Recognition of a bacterial S4 domain protein by a nanobody

The surface covered on this target, a bacterial RNA-binding S4 domain-containing protein, is built mainly from β-strands and neighbouring loops, with hydrophobic side chains lying among charged ones. All structures and binding effects described here are predicted by modelling, not observed in experiments.

Target: MEKPRLDKWLWQARLFKTRVLAAREIRAGHVRVNGGRVKPSRSLEQDDLLAIRREGFIQQLRIVDYAARRGPPKEAAMLYEETKATETARLDAAARHKAGTARAPAPAGRPDKRQRRNIRRSLGKG

Starting nanobody: DVQLVESGGGVVQPGGSLRLSCVASGYTFSFDSMGWYRQAPGKEREKVAHITNYGKASYADSAKGRFTISRDESKNTVYLQMNSLRPEDTAAYYCRALSFALMENYWGQGTLVTVSS

A model of the two together, with the target as the first chain:
Amino acid sequence: MEKPRLDKWLWQARLFKTRVLAAREIRAGHVRVNGGRVKPSRSLEQDDLLAIRREGFIQQLRIVDYAARRGPPKEAAMLYEETKATETARLDAAARHKAGTARAPAPAGRPDKRQRRNIRRSLGKG
Amino acid sequence: DVQLVESGGGVVQPGGSLRLSCVASGYTFSFDSMGWYRQAPGKEREKVAHITNYGKASYADSAKGRFTISRDESKNTVYLQMNSLRPEDTAAYYCRALSFALMENYWGQGTLVTVSS
């Protein structure tokens, strides 16, 4: 199966309502692949990591499969797996919004050298 | 520094078997998943198999029923058992490891598999 364009796949996966919106968000740096900025035409590969800026949180997911069409929501949801961190972040953002303390989400990108060092230390200490 | 080193490639006859290994080193955390990909000359790289840190495996259609991915958690090693090999399985095979916390993926250097008479 041919590797899809990022903008088309995002629309097929129902992560954006239209392909035009997906392309616009990609160009704005609100969708990143494997930690980097990309073009809407980026060819996706299975198991690529996506980070998508949402209202108040970052949605992280892994590409599971390609699509032949934009199917119904249940089929679209089978195209990727979200992280547990995304579920937690979604709940935290909802709580902050309800309390009136909403903040801009973190940039959708690869952590810098200092951030990676801190993450690795935290993970290693368990 | 994260380093992935593949081994186990070689030349086999059609119908033969090989087991690929990929050892990950240079880190203090578990990867969220690991996988095997291949690239034949003149073709795009394609997925062969993938396994999560909780043991869920998935396979490309071309590998289903013939290849088995497995993961040794104690050694941070992923294996690809390849049975009933065919000439069309000839390719460079690459190991991949994924980390969501770092938003990074890592690739090995590759190991060559040649299936011919």

Numbering runs sequentially along each chain, without an antibody scheme. Initially, binder Tyr37, Lys47 and Arg96 gather around target Asp47, while Phe100 and Met103 of the binder's third antigen-binding loop (CDR3) cover target Leu49. Each mutant is compared with the parent sequence, the best design up to that point.

1. Changing arginine 96 to tyrosine and phenylalanine 100 to valine makes predicted binding much weaker. The mutant cannot be placed reliably. It gives up the arginine's salt bridge to target Asp48 and the aromatic ring covering target Leu49 and Gln60 to Arg62; either loss could matter.

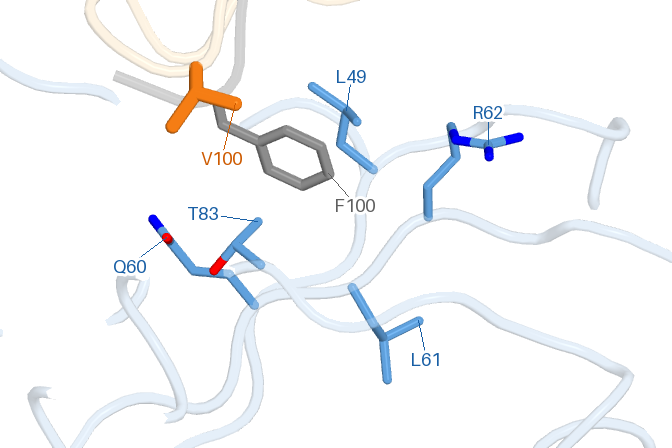
Phenylalanine 100 to valine, overlaid near target Leu49, Leu61 and Arg62, with the old side chain gray, the new orange and target residues blue. Throughout, dashed lines are the polar contacts of just the one model drawn; a bond that most other predictions lack is treated as absent in the text.

2. With lysine 56 to arginine and methionine 103 to arginine, predicted binding is greatly reduced, and no dependable pose emerges. Arginine could in principle keep the lysine's salt bridge to target Glu81. Position 103 seems less accommodating, since methionine lies against nonpolar target Leu49, Leu50 and Ala51.

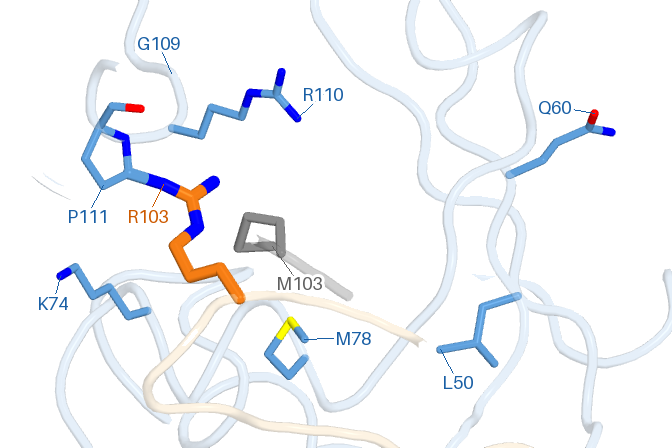
Methionine 103 to arginine, with target Leu50, Gln60 and Arg110.

3. Leucine 102 to valine, with glutamate 104 to tyrosine, is predicted to impair binding. The leucine rests against target Ile119 and Arg120, which a shorter valine may not reach, while the glutamate only grazes the target. The mutant's placement is too uncertain to confirm this.

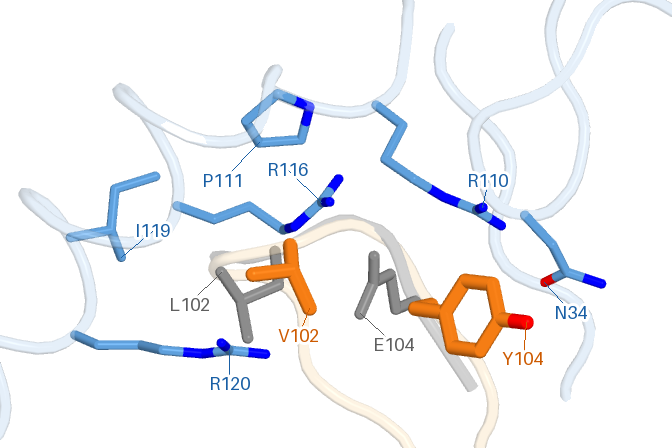
Leucine 102 to valine and glutamate 104 to tyrosine, overlaid near target Ile119 and Arg120.

4. The modelled interaction gets much weaker with histidine 50 to glutamate and methionine 103 to glutamine. No reliable pose is found. Plausibly, glutamate is repelled by target Asp47, which the histidine touches, or glutamine is too polar for the methionine's hydrophobic site.

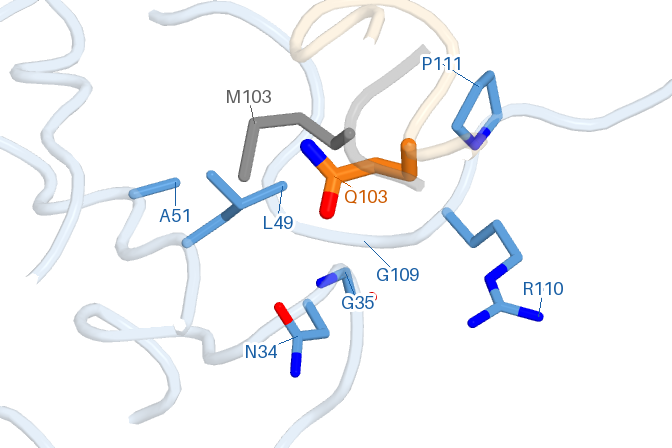
Methionine 103 to glutamine, with target Asn34, Leu49 and Ala51.

5. Arginine 96 to lysine and leucine 98 to methionine reduce predicted binding and leave the pose uncertain. The leucine has little target contact. Lysine keeps the charge but lacks the branched guanidinium group, which may help arginine engage both target Asp48 and the Gln46 backbone.

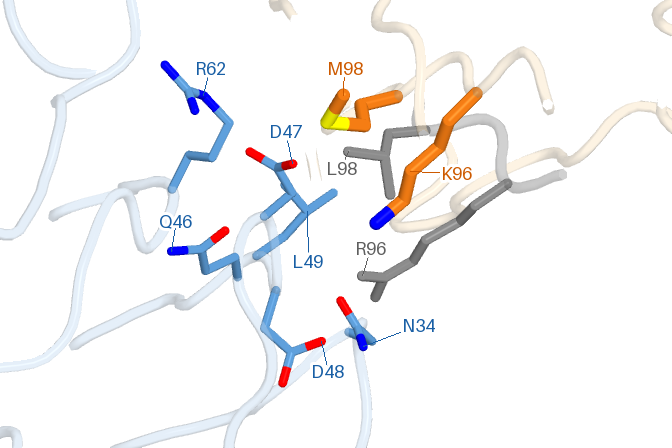
Arginine 96 to lysine and leucine 98 to methionine, with target Gln46, Asp47 and Asp48.

6. For tyrosine 54 to lysine with serine 58 to lysine, predicted binding is stronger. The contacts do not explain why: binder Lys54 trades a marginal contact with target Glu81 for a like charge, target Lys84, and Lys58 has no steady partner. Binder His50 also loosens from target Asp47 and Arg62. This mutant becomes the parent sequence.

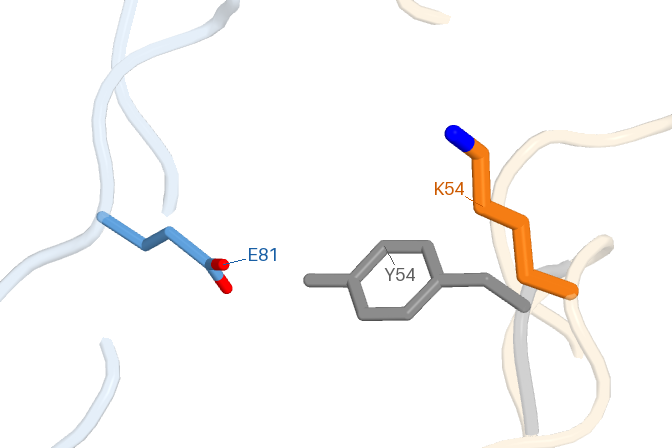
Tyrosine 54 to lysine, with target Glu81.

7. Histidine 50 to leucine and asparagine 105 to tyrosine are predicted to impair binding severely. Both original residues only brush the target, the histidine at Asp47 and Arg62 and the asparagine at Asn34. With no trustworthy pose for the mutant, the cause remains open.

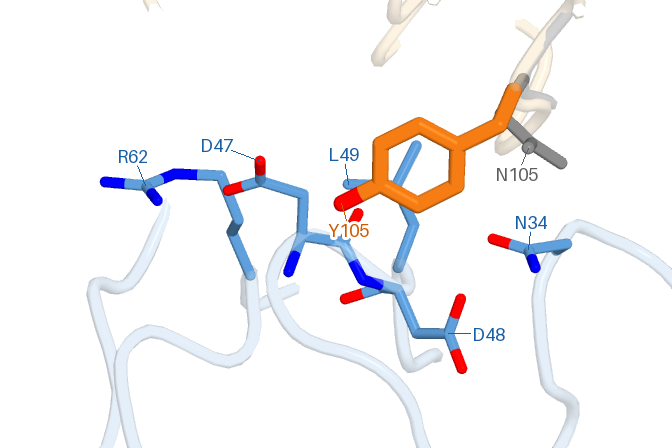
Asparagine 105 to tyrosine, overlaid near target Asn34, Asp47 and Asp48.

8. With asparagine 53 to isoleucine and leucine 98 to isoleucine, predicted binding is much weaker. Position 53 has no lasting contact in either form. Position 98 keeps target Asp47 but exchanges Arg62 for Leu49, a modest difference that hardly explains so large an effect.

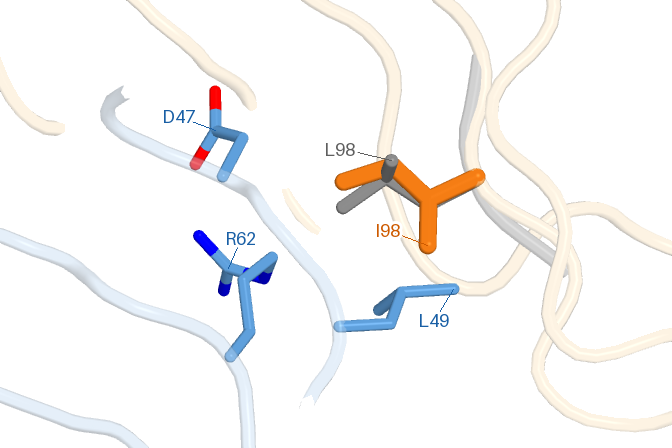
Leucine 98 to isoleucine, overlaid near target Asp47, Leu49 and Arg62.

9. Predicted binding is improved by alanine 57 to leucine with leucine 98 to serine. Position 57 stays clear of the target, and the serine largely gives up the leucine's contacts with target Asp47 and Arg62. The nanobody shifts: its Ser33 meets target Arg62, His50 meets Val64, and Lys56 pairs with Glu81, although its salt bridges to target Glu45 and Asp48 break. The small serine may permit this new seating. Both changes enter the parent sequence.

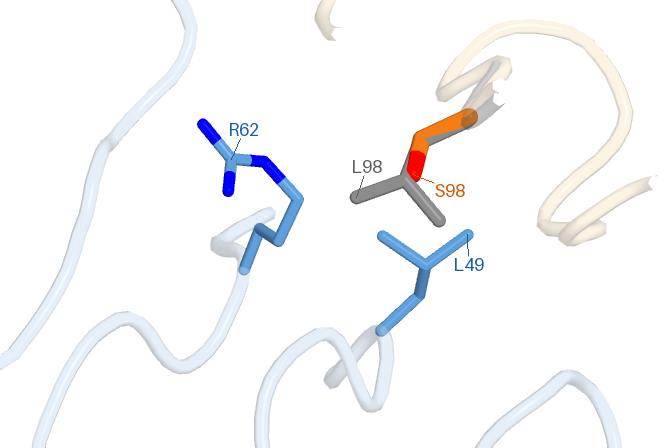
Leucine 98 to serine, overlaid near target Leu49 and Arg62.

10. Serine 33 to tryptophan with leucine 102 to tyrosine weakens the modelled interaction. The tryptophan touches target Asp47 as well as Arg62, while the tyrosine finds no steady partner. The pose moves, perhaps to accommodate the indole ring, and binder His50 and Lys56 lose their respective links to target Val64 and Glu81.

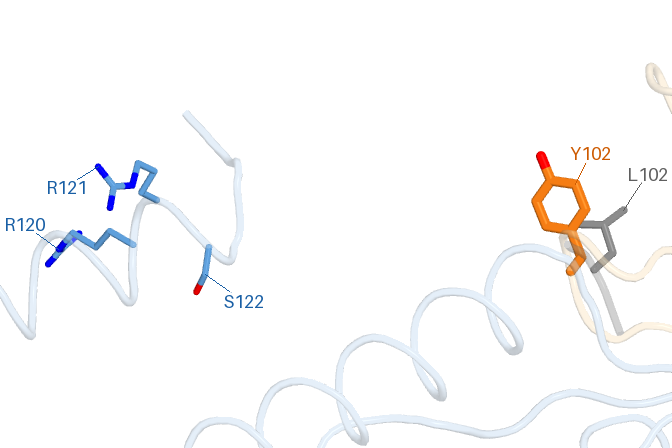
Leucine 102 to tyrosine, with target Arg120, Arg121 and Ser122.

11. The modelled interaction gets stronger with leucine 57 to isoleucine and glutamate 104 to lysine. Position 57 still makes no stable contact and position 104 still skims target Leu49, so direct contacts offer no explanation. The parent sequence takes on both changes.

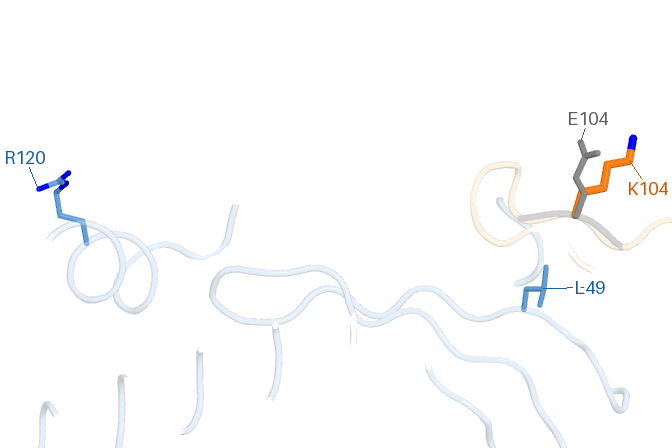
Glutamate 104 to lysine, with target Leu49 and Arg120.

12. Lysine 54 to glutamine and asparagine 105 to isoleucine greatly reduce predicted binding. Position 54 loses only a faint contact with target Lys84. In the parent sequence, Asn105 hydrogen-bonds to the backbone of target Asp47; isoleucine instead leans on target Asn34 and Leu49, apparently a poor exchange.

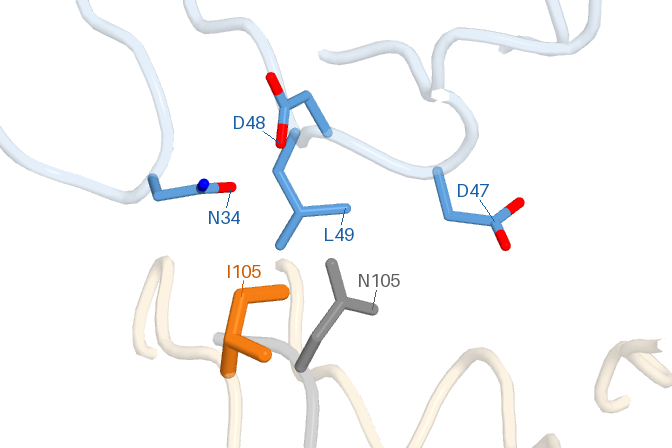
Asparagine 105 to isoleucine, with target Asn34, Asp47 and Leu49.

13. With threonine 52 to glutamate and asparagine 105 to arginine, the modelled interaction gets far weaker. The glutamate pairs with target Arg62 and the arginine with target Glu45 and Asp48, but each also approaches a like charge, target Glu81 and Arg42 respectively. Binder Tyr37 loses its hydrogen bond to the target Gln46 backbone. The new salt bridges seem not to repay these costs.

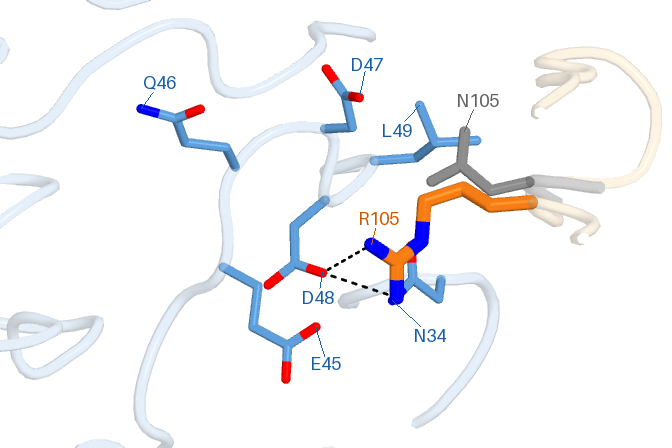
Asparagine 105 to arginine, with target Asn34, Glu45 and Asp48.

14. Serine 33 to phenylalanine, together with serine 99 to tyrosine, is predicted to impair binding greatly. The phenylalanine reaches target Asp47 and Arg62, while the tyrosine makes no lasting contact. As in the Trp33 mutant, the nanobody shifts and loses contacts with target Val64 and Glu81, suggesting limited room at position 33.

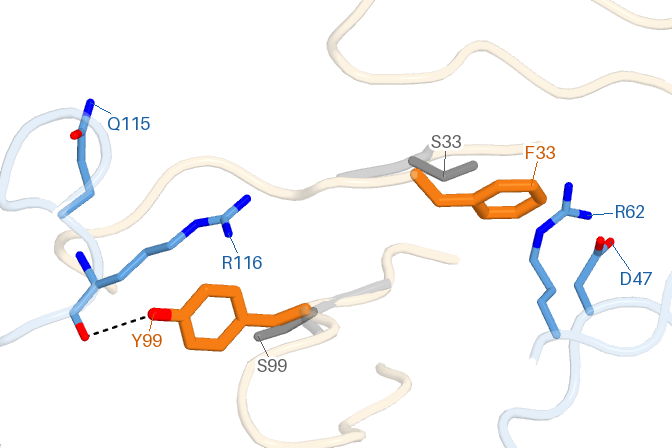
Serine 33 to phenylalanine and serine 99 to tyrosine, overlaid near target Asp47 and Arg62.

15. Predicted binding is much weaker for arginine 96 to alanine with asparagine 105 to glutamine. Glutamine keeps the hydrogen bond to the target Asp47 backbone, whereas alanine abandons the salt bridge that the arginine now makes with that residue. The missing charge is a likely cause, though the longer glutamine may also contribute.

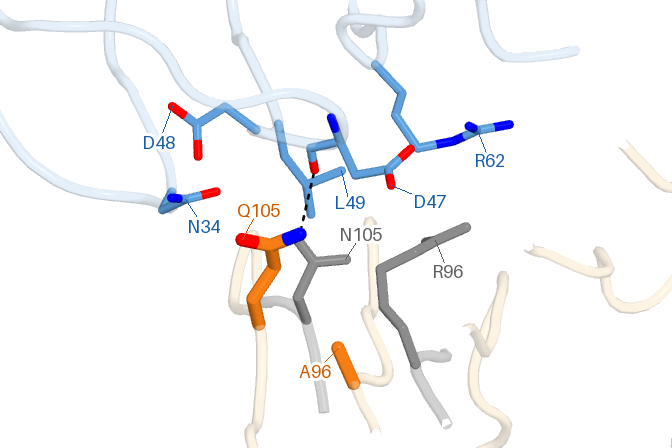
Arginine 96 to alanine and asparagine 105 to glutamine, with target Asp47, Asp48 and Arg62.

16. Serine 33 to arginine and phenylalanine 100 to leucine leave predicted binding reduced. The arginine forms salt bridges with target Asp47 and Glu81 but sits close to positively charged target Arg62, and the pose shifts again. Leucine loses the phenylalanine's contacts with target Leu49 and Gln60, including a backbone hydrogen bond to the latter.

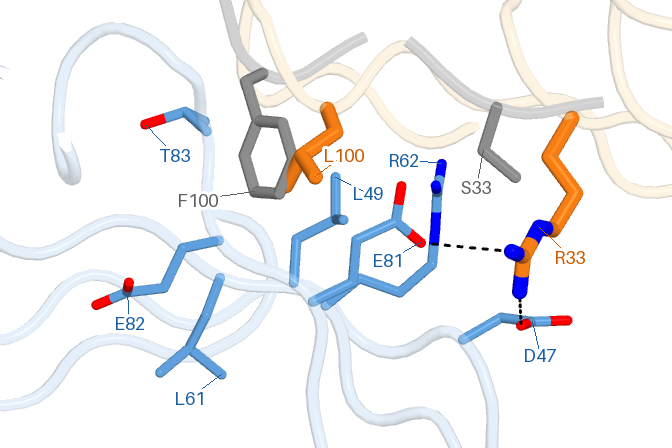
Serine 33 to arginine and phenylalanine 100 to leucine, with target Asp47, Leu49, Arg62 and Glu81.

17. When lysine 54 reverts to tyrosine and arginine 96 changes to tryptophan, predicted binding is weaker. The tyrosine has no steady partner. Tryptophan lies against target Asp47 and Arg62 but cannot replace the salt bridge to Asp47, and binder Tyr37 loses its hydrogen bond to target Gln46.

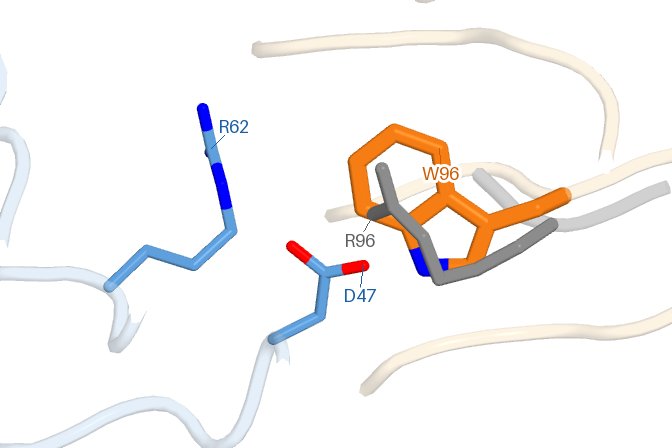
Arginine 96 to tryptophan, with target Asp47 and Arg62.

The best design is mutant 11, with a confidently modelled interface and predicted binding far stronger than at the start. It carries Lys54, Ile57, Lys58, Ser98 and Lys104. In its model, binder Lys58 touches target Val64 and forms a salt bridge with Asp65.

Final nanobody: DVQLVESGGGVVQPGGSLRLSCVASGYTFSFDSMGWYRQAPGKEREKVAHITNKGKIKYADSAKGRFTISRDESKNTVYLQMNSLRPEDTAAYYCRASSFALMKNYWGQGTLVTVSS

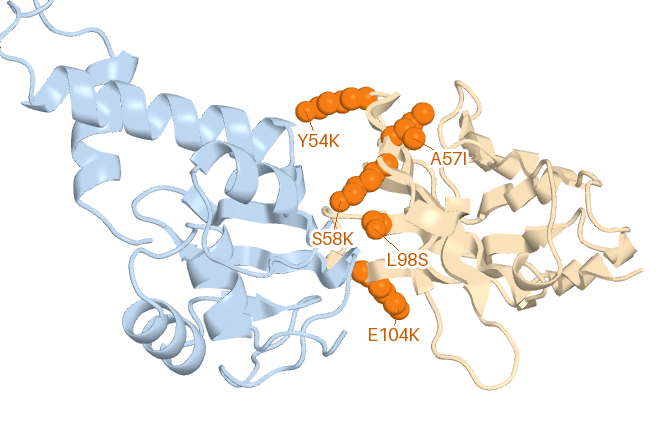
The final complex, with the target pale blue, the binder pale orange and side chains that differ from the start as orange spheres.

Because changes come in pairs, preferences at single positions are inferences. The predictions favor surrounding target Asp47 with positive and hydrogen-bonding groups: binder Lys47, Arg96, Tyr37 and the compact amide of Asn105. They favor aromatic Phe100 and nonpolar Met103 over target Leu49 and the strand from Gln60 to Arg62. At the rim, binder Lys56 and Lys58 complement target Glu81 and Asp65, Glu44 pairs with target Lys3, and His50 rests on target Val64. Small serines appear to suit binder positions 33 and 98, near target Arg62. The models argue against bulk at 33, a smaller side chain at 100, polarity at 103, and replacing Arg96 or Asn105, even where the substitute offers new contacts.